Designing a minibinder against a MutR family positive transcriptional regulator

The target is a MutR family positive transcriptional regulator: MAETNPYDRDGRQFDRVMVAAFHIFKQQWCDPDYDVSEDEKAILSDYLMSIDDWGKFELWIFGNCSRGLPSKMLEVLGMEVLNRTKFYMDIKENRDNVYKVLINISSSLLDRGEEIAAIRFLKILDSVNIMEKNMRDRLLLKLLKARLSYMNGNDGGLEIMKECLHIAKFLDCYDLIHQINKEIEKVTDM

The starting binder is: MSNNSFPFEGGSAKEPKNEEEYKPFSELDEDELLESIGQSFPIARDYIKKHPEEMKEALRSKKK

Co-folded model of the target and the binder:
Amino acid sequence: MAETNPYDRDGRQFDRVMVAAFHIFKQQWCDPDYDVSEDEKAILSDYLMSIDDWGKFELWIFGNCSRGLPSKMLEVLGMEVLNRTKFYMDIKENRDNVYKVLINISSSLLDRGEEIAAIRFLKILDSVNIMEKNMRDRLLLKLLKARLSYMNGNDGGLEIMKECLHIAKFLDCYDLIHQINKEIEKVTDM
Amino acid sequence: MSNNSFPFEGGSAKEPKNEEEYKPFSELDEDELLESIGQSFPIARDYIKKHPEEMKEALRSKKK
């Protein structure tokens, strides 16, 4: 039942999008062995492609269910996200949410070995100068840049990632500690 | 498993007071996971309230 989504008021199409999103979310964040069908991935990608004016719902799906999307689609939609959120970017919190999405997309692209695409988004994130109040996002950006640097043979990159971990521990940011450890494991096979 | 503090309606349903209270998404049961999603995602929260068993079933483990 779609009470606030103008996409589909009878609820059946919105139900399918919501179920697909939850299944992909579970695979992405909870259980990587959780099976998601190609039909469910297509439902999600078709929905995102069909929406010209993205709001919090589309951003949430794109950022949190991204592993259900092909790498080419992540690149295309990631580059288009600013155009599709134009009306929502006037509000500061919406702009910050777009940056969080791009951080997540960058990490996903690095996981897939799509370094050229990831570099493009990391450069965009550098250019927007994430606000100091969003220290978590600033730290994650430094972490991903350090990961990329290490993957390209610069040993100092790993030391920067460990510095990010130390900062998260100093601030008692338990989820951030968990995330940074997982990122370090990706490059050290721990 | 990565943290999903996005969009910011945003992150864990409950802020842990110490390291022992922290649970990653992989350790949440279906009720805890629905609460976390609903906290970060108001449209999903309203939908979960209307279809709680259906959405809980959507988060259960599949055999396929």

All structures and binding outcomes here are computed predictions, not measurements.

After E19L, P24L and L34I, the binder is predicted to hold the target more loosely than the starting baseline does. In the baseline, loop residues Glu19 and Pro24 rest on target Tyr174 and His178, and Leu34 in helix 1 meets target Phe22. The variant cannot be placed reliably, so no single replacement can be blamed. The baseline stays.

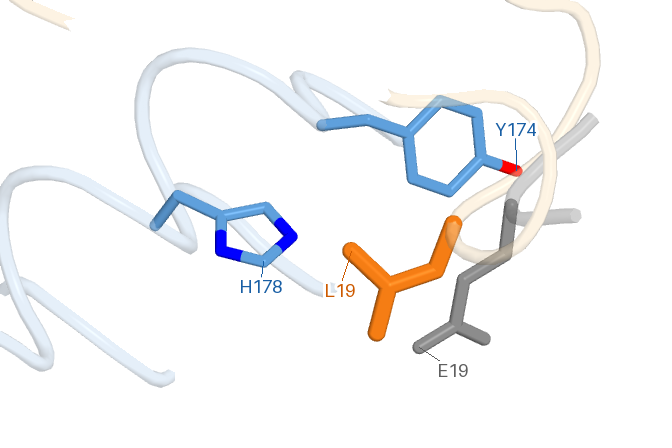
E19L beside target Tyr174 and His178, with the old side chain gray, the new one orange and target residues blue. Only one of the repeated predictions is pictured each time, with dashes for its possible hydrogen bonds; only those that persist from model to model count as bonds in the text.

If N3D, P24S and K62L are made, predicted binding is poorer. Binder position 3 stays peripheral, Ser24 loses proline's contact with target His178, and Leu62 trades target Tyr34 for Lys26 and Cys30. The binder shifts, and its Tyr22 loses a hydrogen bond to target Asp175. Rigid Pro24 may help hold this loop in place. None is kept.

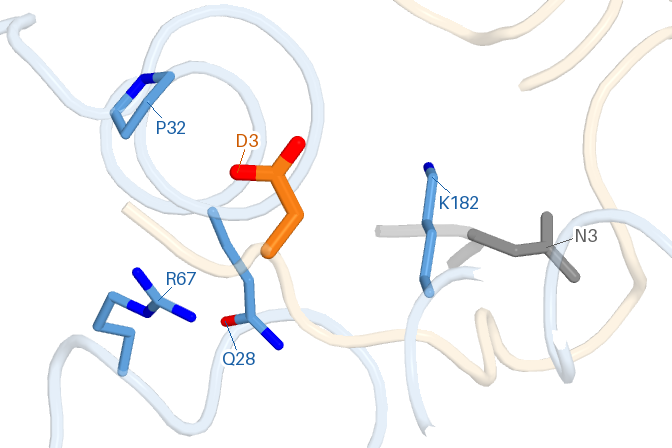
N3D near target Gln28 and Arg67, with the old binder overlaid on the new pose.

Next to the baseline, the design with K17R, I37L and H51S is expected to bind worse. Binder positions 17 and 51 contribute little contact either way. Leu37 in helix 1 still meets target Phe22, Phe25 and Trp60, but binder Ile43 leaves target Phe57, and binder Tyr47 leaves target Asp15. Leucine's different branching may disturb neighboring helix 2. The baseline stands.

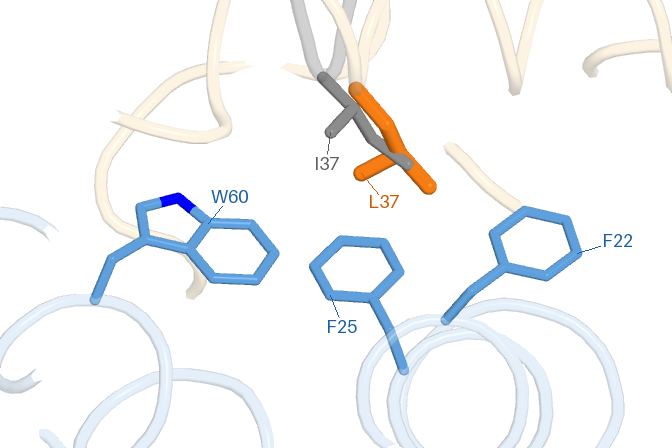
I37L among target Phe22, Phe25 and Trp60.

Adding E9F, L59I and S61E is predicted to weaken binding. Beforehand, binder Glu9 and Ser61 only graze the target, while Leu59 in helix 3 lies against target Phe22 and hydrogen bonds through its backbone to target Lys26. No dependable arrangement emerges to explain the loss, and the design is dropped.

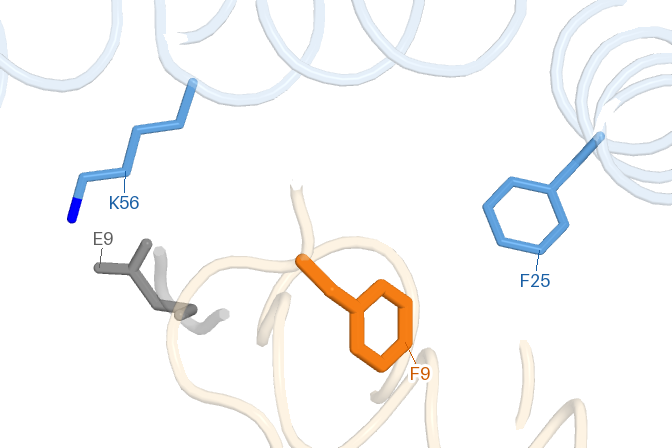
E9F near target Phe25 and Lys56, with the variant overlaid on the earlier pose.

When F25L, R60E and K64F are applied, modelled binding weakens. In the baseline, binder Phe25 sits against target Phe25 and Trp29, while binder Arg60 and Lys64 brush the target loop at Tyr34 and Asp35. The variant's placement is uncertain, leaving the cause open, and the baseline holds.

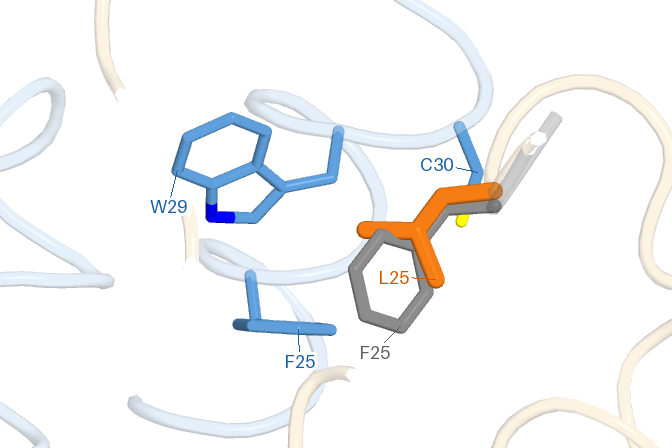
F25L beside target Phe25, Trp29 and Cys30.

Taken together, S5K, I37M and Y47M are a predicted loss for binding. The binder shifts, with Lys5 making no stable contact and Met37 keeping isoleucine's aromatic partners. In helix 2, Met47 still touches target Asp15 and Met18, but it misses target Phe14 and has no hydroxyl to hydrogen bond with Asp15. That plausibly contributes, and the replacements are discarded.

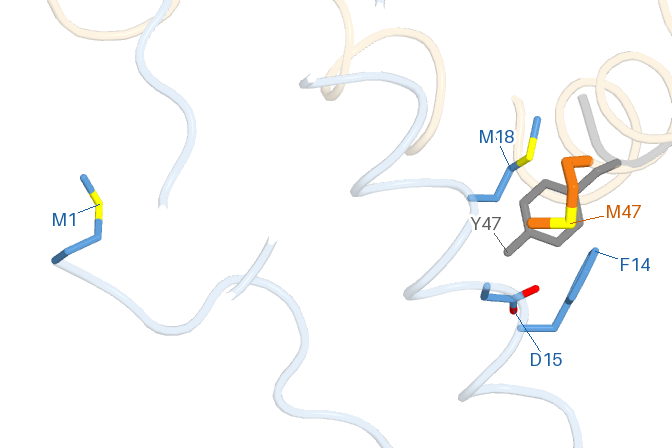
Y47M beside target Phe14, Asp15 and Met18.

After S5G, E54M and L59V, the binder is predicted to hold on more tightly than the baseline does. Glu54 in helix 3 has no stable partner, whereas Met54 reaches target Asp15 and Val19. Exchanging a negative charge for a nonpolar chain near an aspartate is a plausible benefit, though it is not tested alone. Binder Gly5 touches only lightly, Val59 preserves leucine's contacts, and Leu33 picks up target Phe25. This design becomes the baseline.

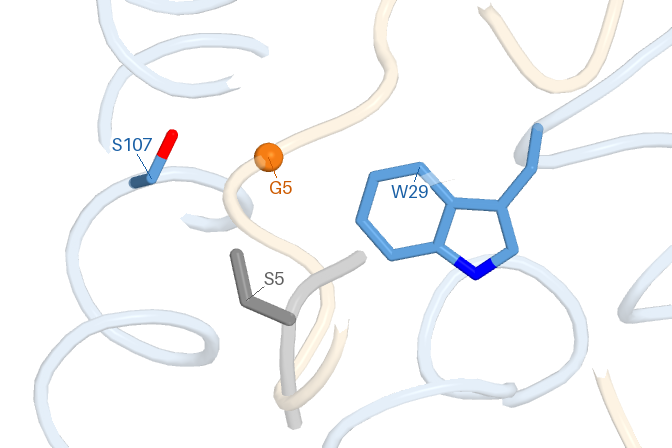
S5G near target Trp29 and Ser107, with the old binder overlaid on the new pose.

If F8V, S26R and E57K are made, binding is expected to be poorer. Shrinking binder Phe8 to valine gives up target Leu59 and Trp60. Binder Arg26 keeps target Cys30 but brings a positive charge close to target Lys182, and binder Tyr22 loses its hydrogen bond. These costs apparently outweigh the new salt bridge from binder Lys57 to target Glu40 and its hydrogen bond to the backbone of target Asp35. Nothing carries forward.

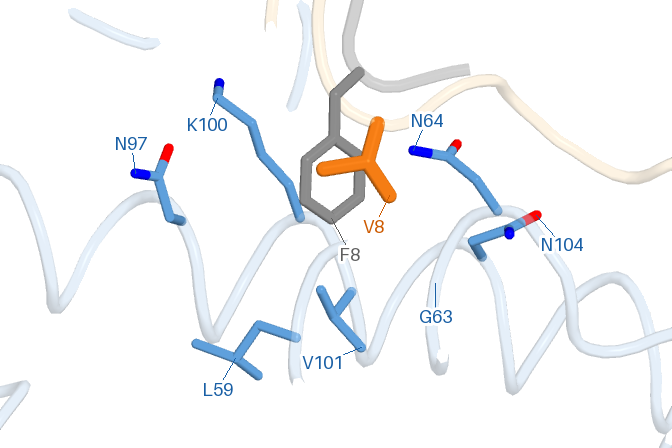
F8V near target Leu59, Asn64, Lys100 and Val101.

Next to the baseline, the design with F25L, F41N and A44V is predicted to bind better. In helix 2, Ala44 reaches only target Phe22, while Val44 also meets Met18, Phe57 and Trp60, probably filling spare hydrophobic space. Binder Asn41 keeps target Trp60 and adds a hydrogen bond to the backbone of target Lys56, and binder Ser40 gains one to Trp60. Leu25 retains phenylalanine's partners, so F25L is tolerable in this company. Individual credit is uncertain, and all three enter the baseline.

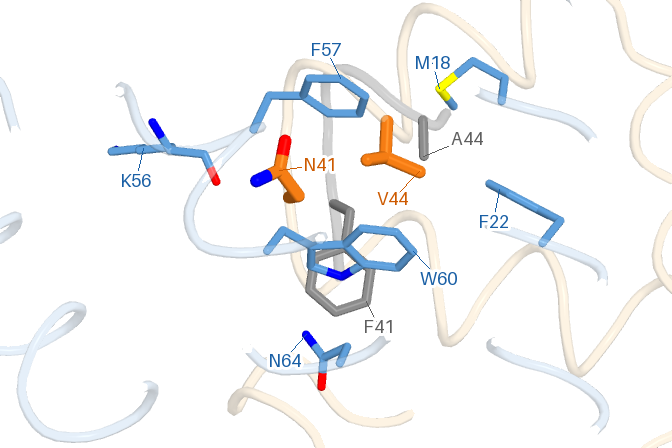
A44V and F41N among target Met18, Phe22, Lys56, Phe57 and Trp60.

Adding Y22F, N41H and I48V is expected to make binding weaker. Binder Phe22 keeps tyrosine's packing but lacks the hydroxyl that bonds to target Asp175. Binder His41 hydrogen bonds to the backbone of target Phe57 instead of Lys56, and the smaller Val48 in helix 2 still meets target Phe22. The altered hydrogen bonds are reasonable suspects. The baseline is unchanged.

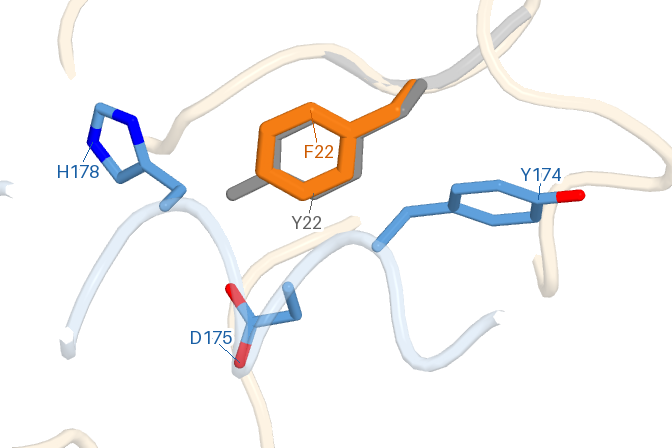
Y22F beside target Tyr174, Asp175 and His178.

When G5S, P7F and F8L are applied, predicted binding stays about the same. Ser5 has no lasting contact. Binder Leu8 moves to target Phe25, abandoning phenylalanine's site among target Trp60, Asn64, Lys100 and Val101. Binder Phe7 leaves target Trp29 but gains packing and a backbone hydrogen bond with target Asn104. Gains and losses in this loop may cancel, and the baseline is retained.

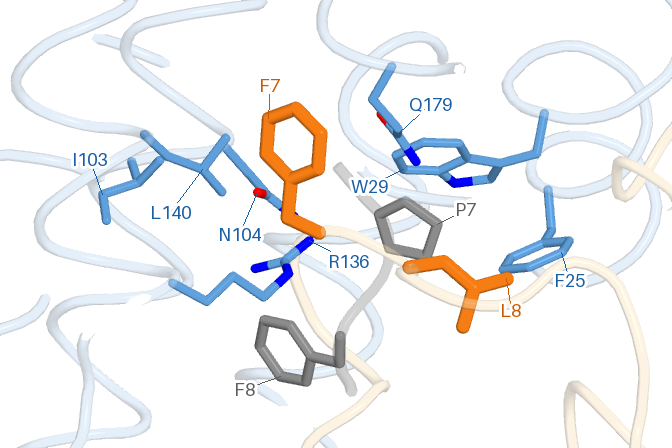
P7F and F8L near target Phe25, Trp29, Asn104 and Arg136.

As a set, E9D, L33H and I48V are a large predicted loss for binding. The shorter Asp9 loses glutamate's salt bridge to target Lys100. Binder His33 in helix 1 still meets target Cys30, though with a more polar side chain, and Val48 stays on target Phe22. Binder Ser40 and Asn41 both let go of target Trp60, which may compound the missing salt bridge. The design is set aside.

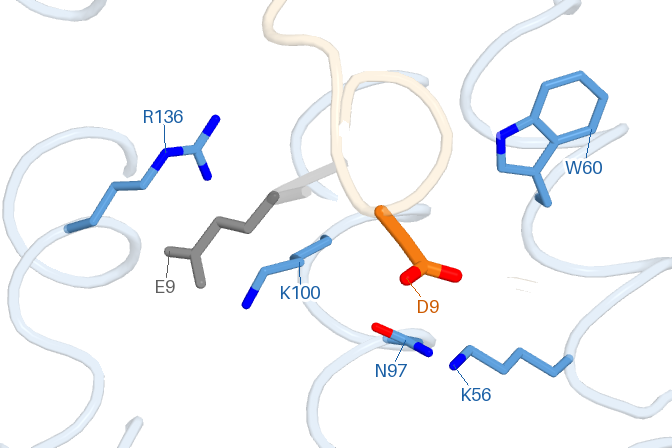
E9D near target Lys56, Trp60, Asn97 and Lys100.

After M1E, E19D and A58G, the binder is expected to hold on far more loosely than the baseline does. Glu1 remains marginal, and Asp19 keeps target Tyr174. Gly58 loses alanine's backbone hydrogen bond to target Tyr34, while binder Leu34 and Val44 come away from target Phe22. Flexible glycine may loosen helix 3 and the packing around it, despite new contacts elsewhere. The baseline remains.

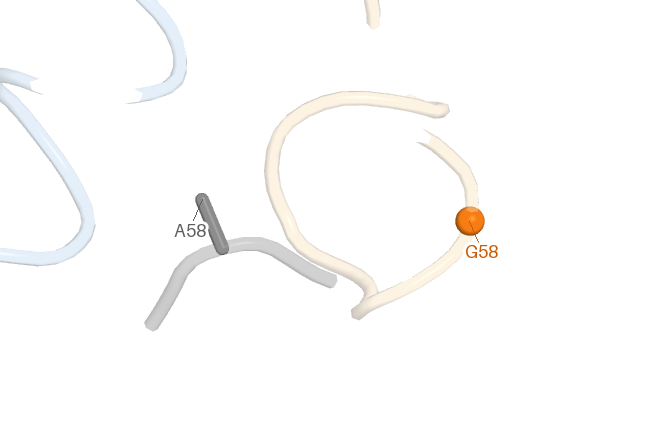
A58G, with the old binder overlaid on the new pose and no target residue near enough to draw.

If G5Q, Y22K and Y47M are made, predicted binding is far poorer. Binder Gly5 only skims the target, but the tyrosines supply ring packing and hydrogen bonds to target Asp175 and Asp15. Removing both is a likely cause, although the variant has no trustworthy placement to confirm it. These replacements are dropped.

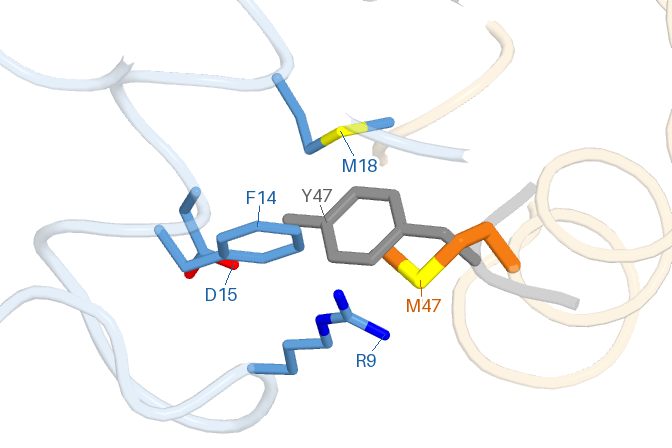
Y47M near target Phe14, Asp15 and Met18, with the variant overlaid on the earlier pose.

Next to the baseline, the design with G5W, Y22D and S61Q is predicted to bind worse. Bulky Trp5 settles against target Ile103, Asn104, Leu140 and Glu183, but the binder shifts and its Phe6 loses contacts there, suggesting competition for space. Binder Asp22 loses tyrosine's contacts, perhaps repelled by target Asp175, and Gln61 stays peripheral. The baseline is kept.

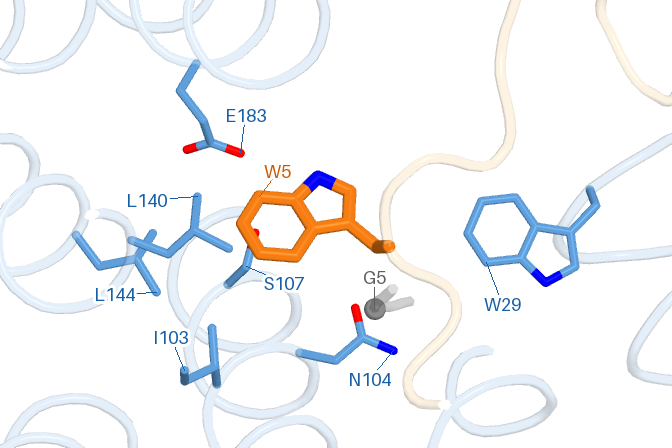
G5W among target Ile103, Asn104, Leu140 and Glu183, with the old binder overlaid on the new pose.

The best design carries S5G, F25L, F41N, A44V, E54M and L59V, and is predicted to bind far better than the start: MSNNGFPFEGGSAKEPKNEEEYKPLSELDEDELLESIGQSNPIVRDYIKKHPEMMKEAVRSKKK

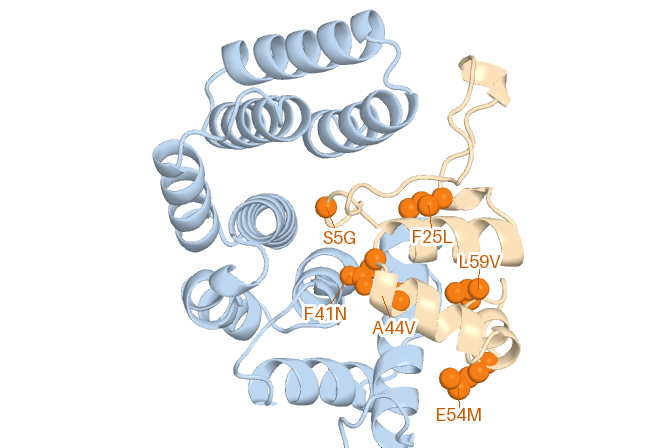
The final complex, with the target pale blue, the binder pale orange and side chains that differ from the start as orange spheres.

The predictions favor nonpolar side chains over the target surface formed by Met18, Phe22, Phe25, Phe57 and Trp60. Binder Ile37 and Val44 cover it, supported by Leu34, Ile43, Ile48, Met55 and Val59, while Met54 extends to target Val19. In the binder's opening loop, aromatic Phe6 lies among target Ile103, Leu140 and Leu144, and Phe8 beside target Trp60 and Val101.

Around this packing, they favor polar groups with suitable reach: binder Tyr22 and Tyr47 for target Asp175 and Asp15, binder Glu9 for target Lys100, and binder Ser40 and Asn41 for target Trp60 and the Lys56 backbone. They disfavor designs that replace those tyrosines or binder Pro24 or Ile37, shorten Glu9, put glycine at binder position 58, crowd Phe6, or place positive charge near target Lys182. Because replacements come in groups, each of these preferences remains an inference.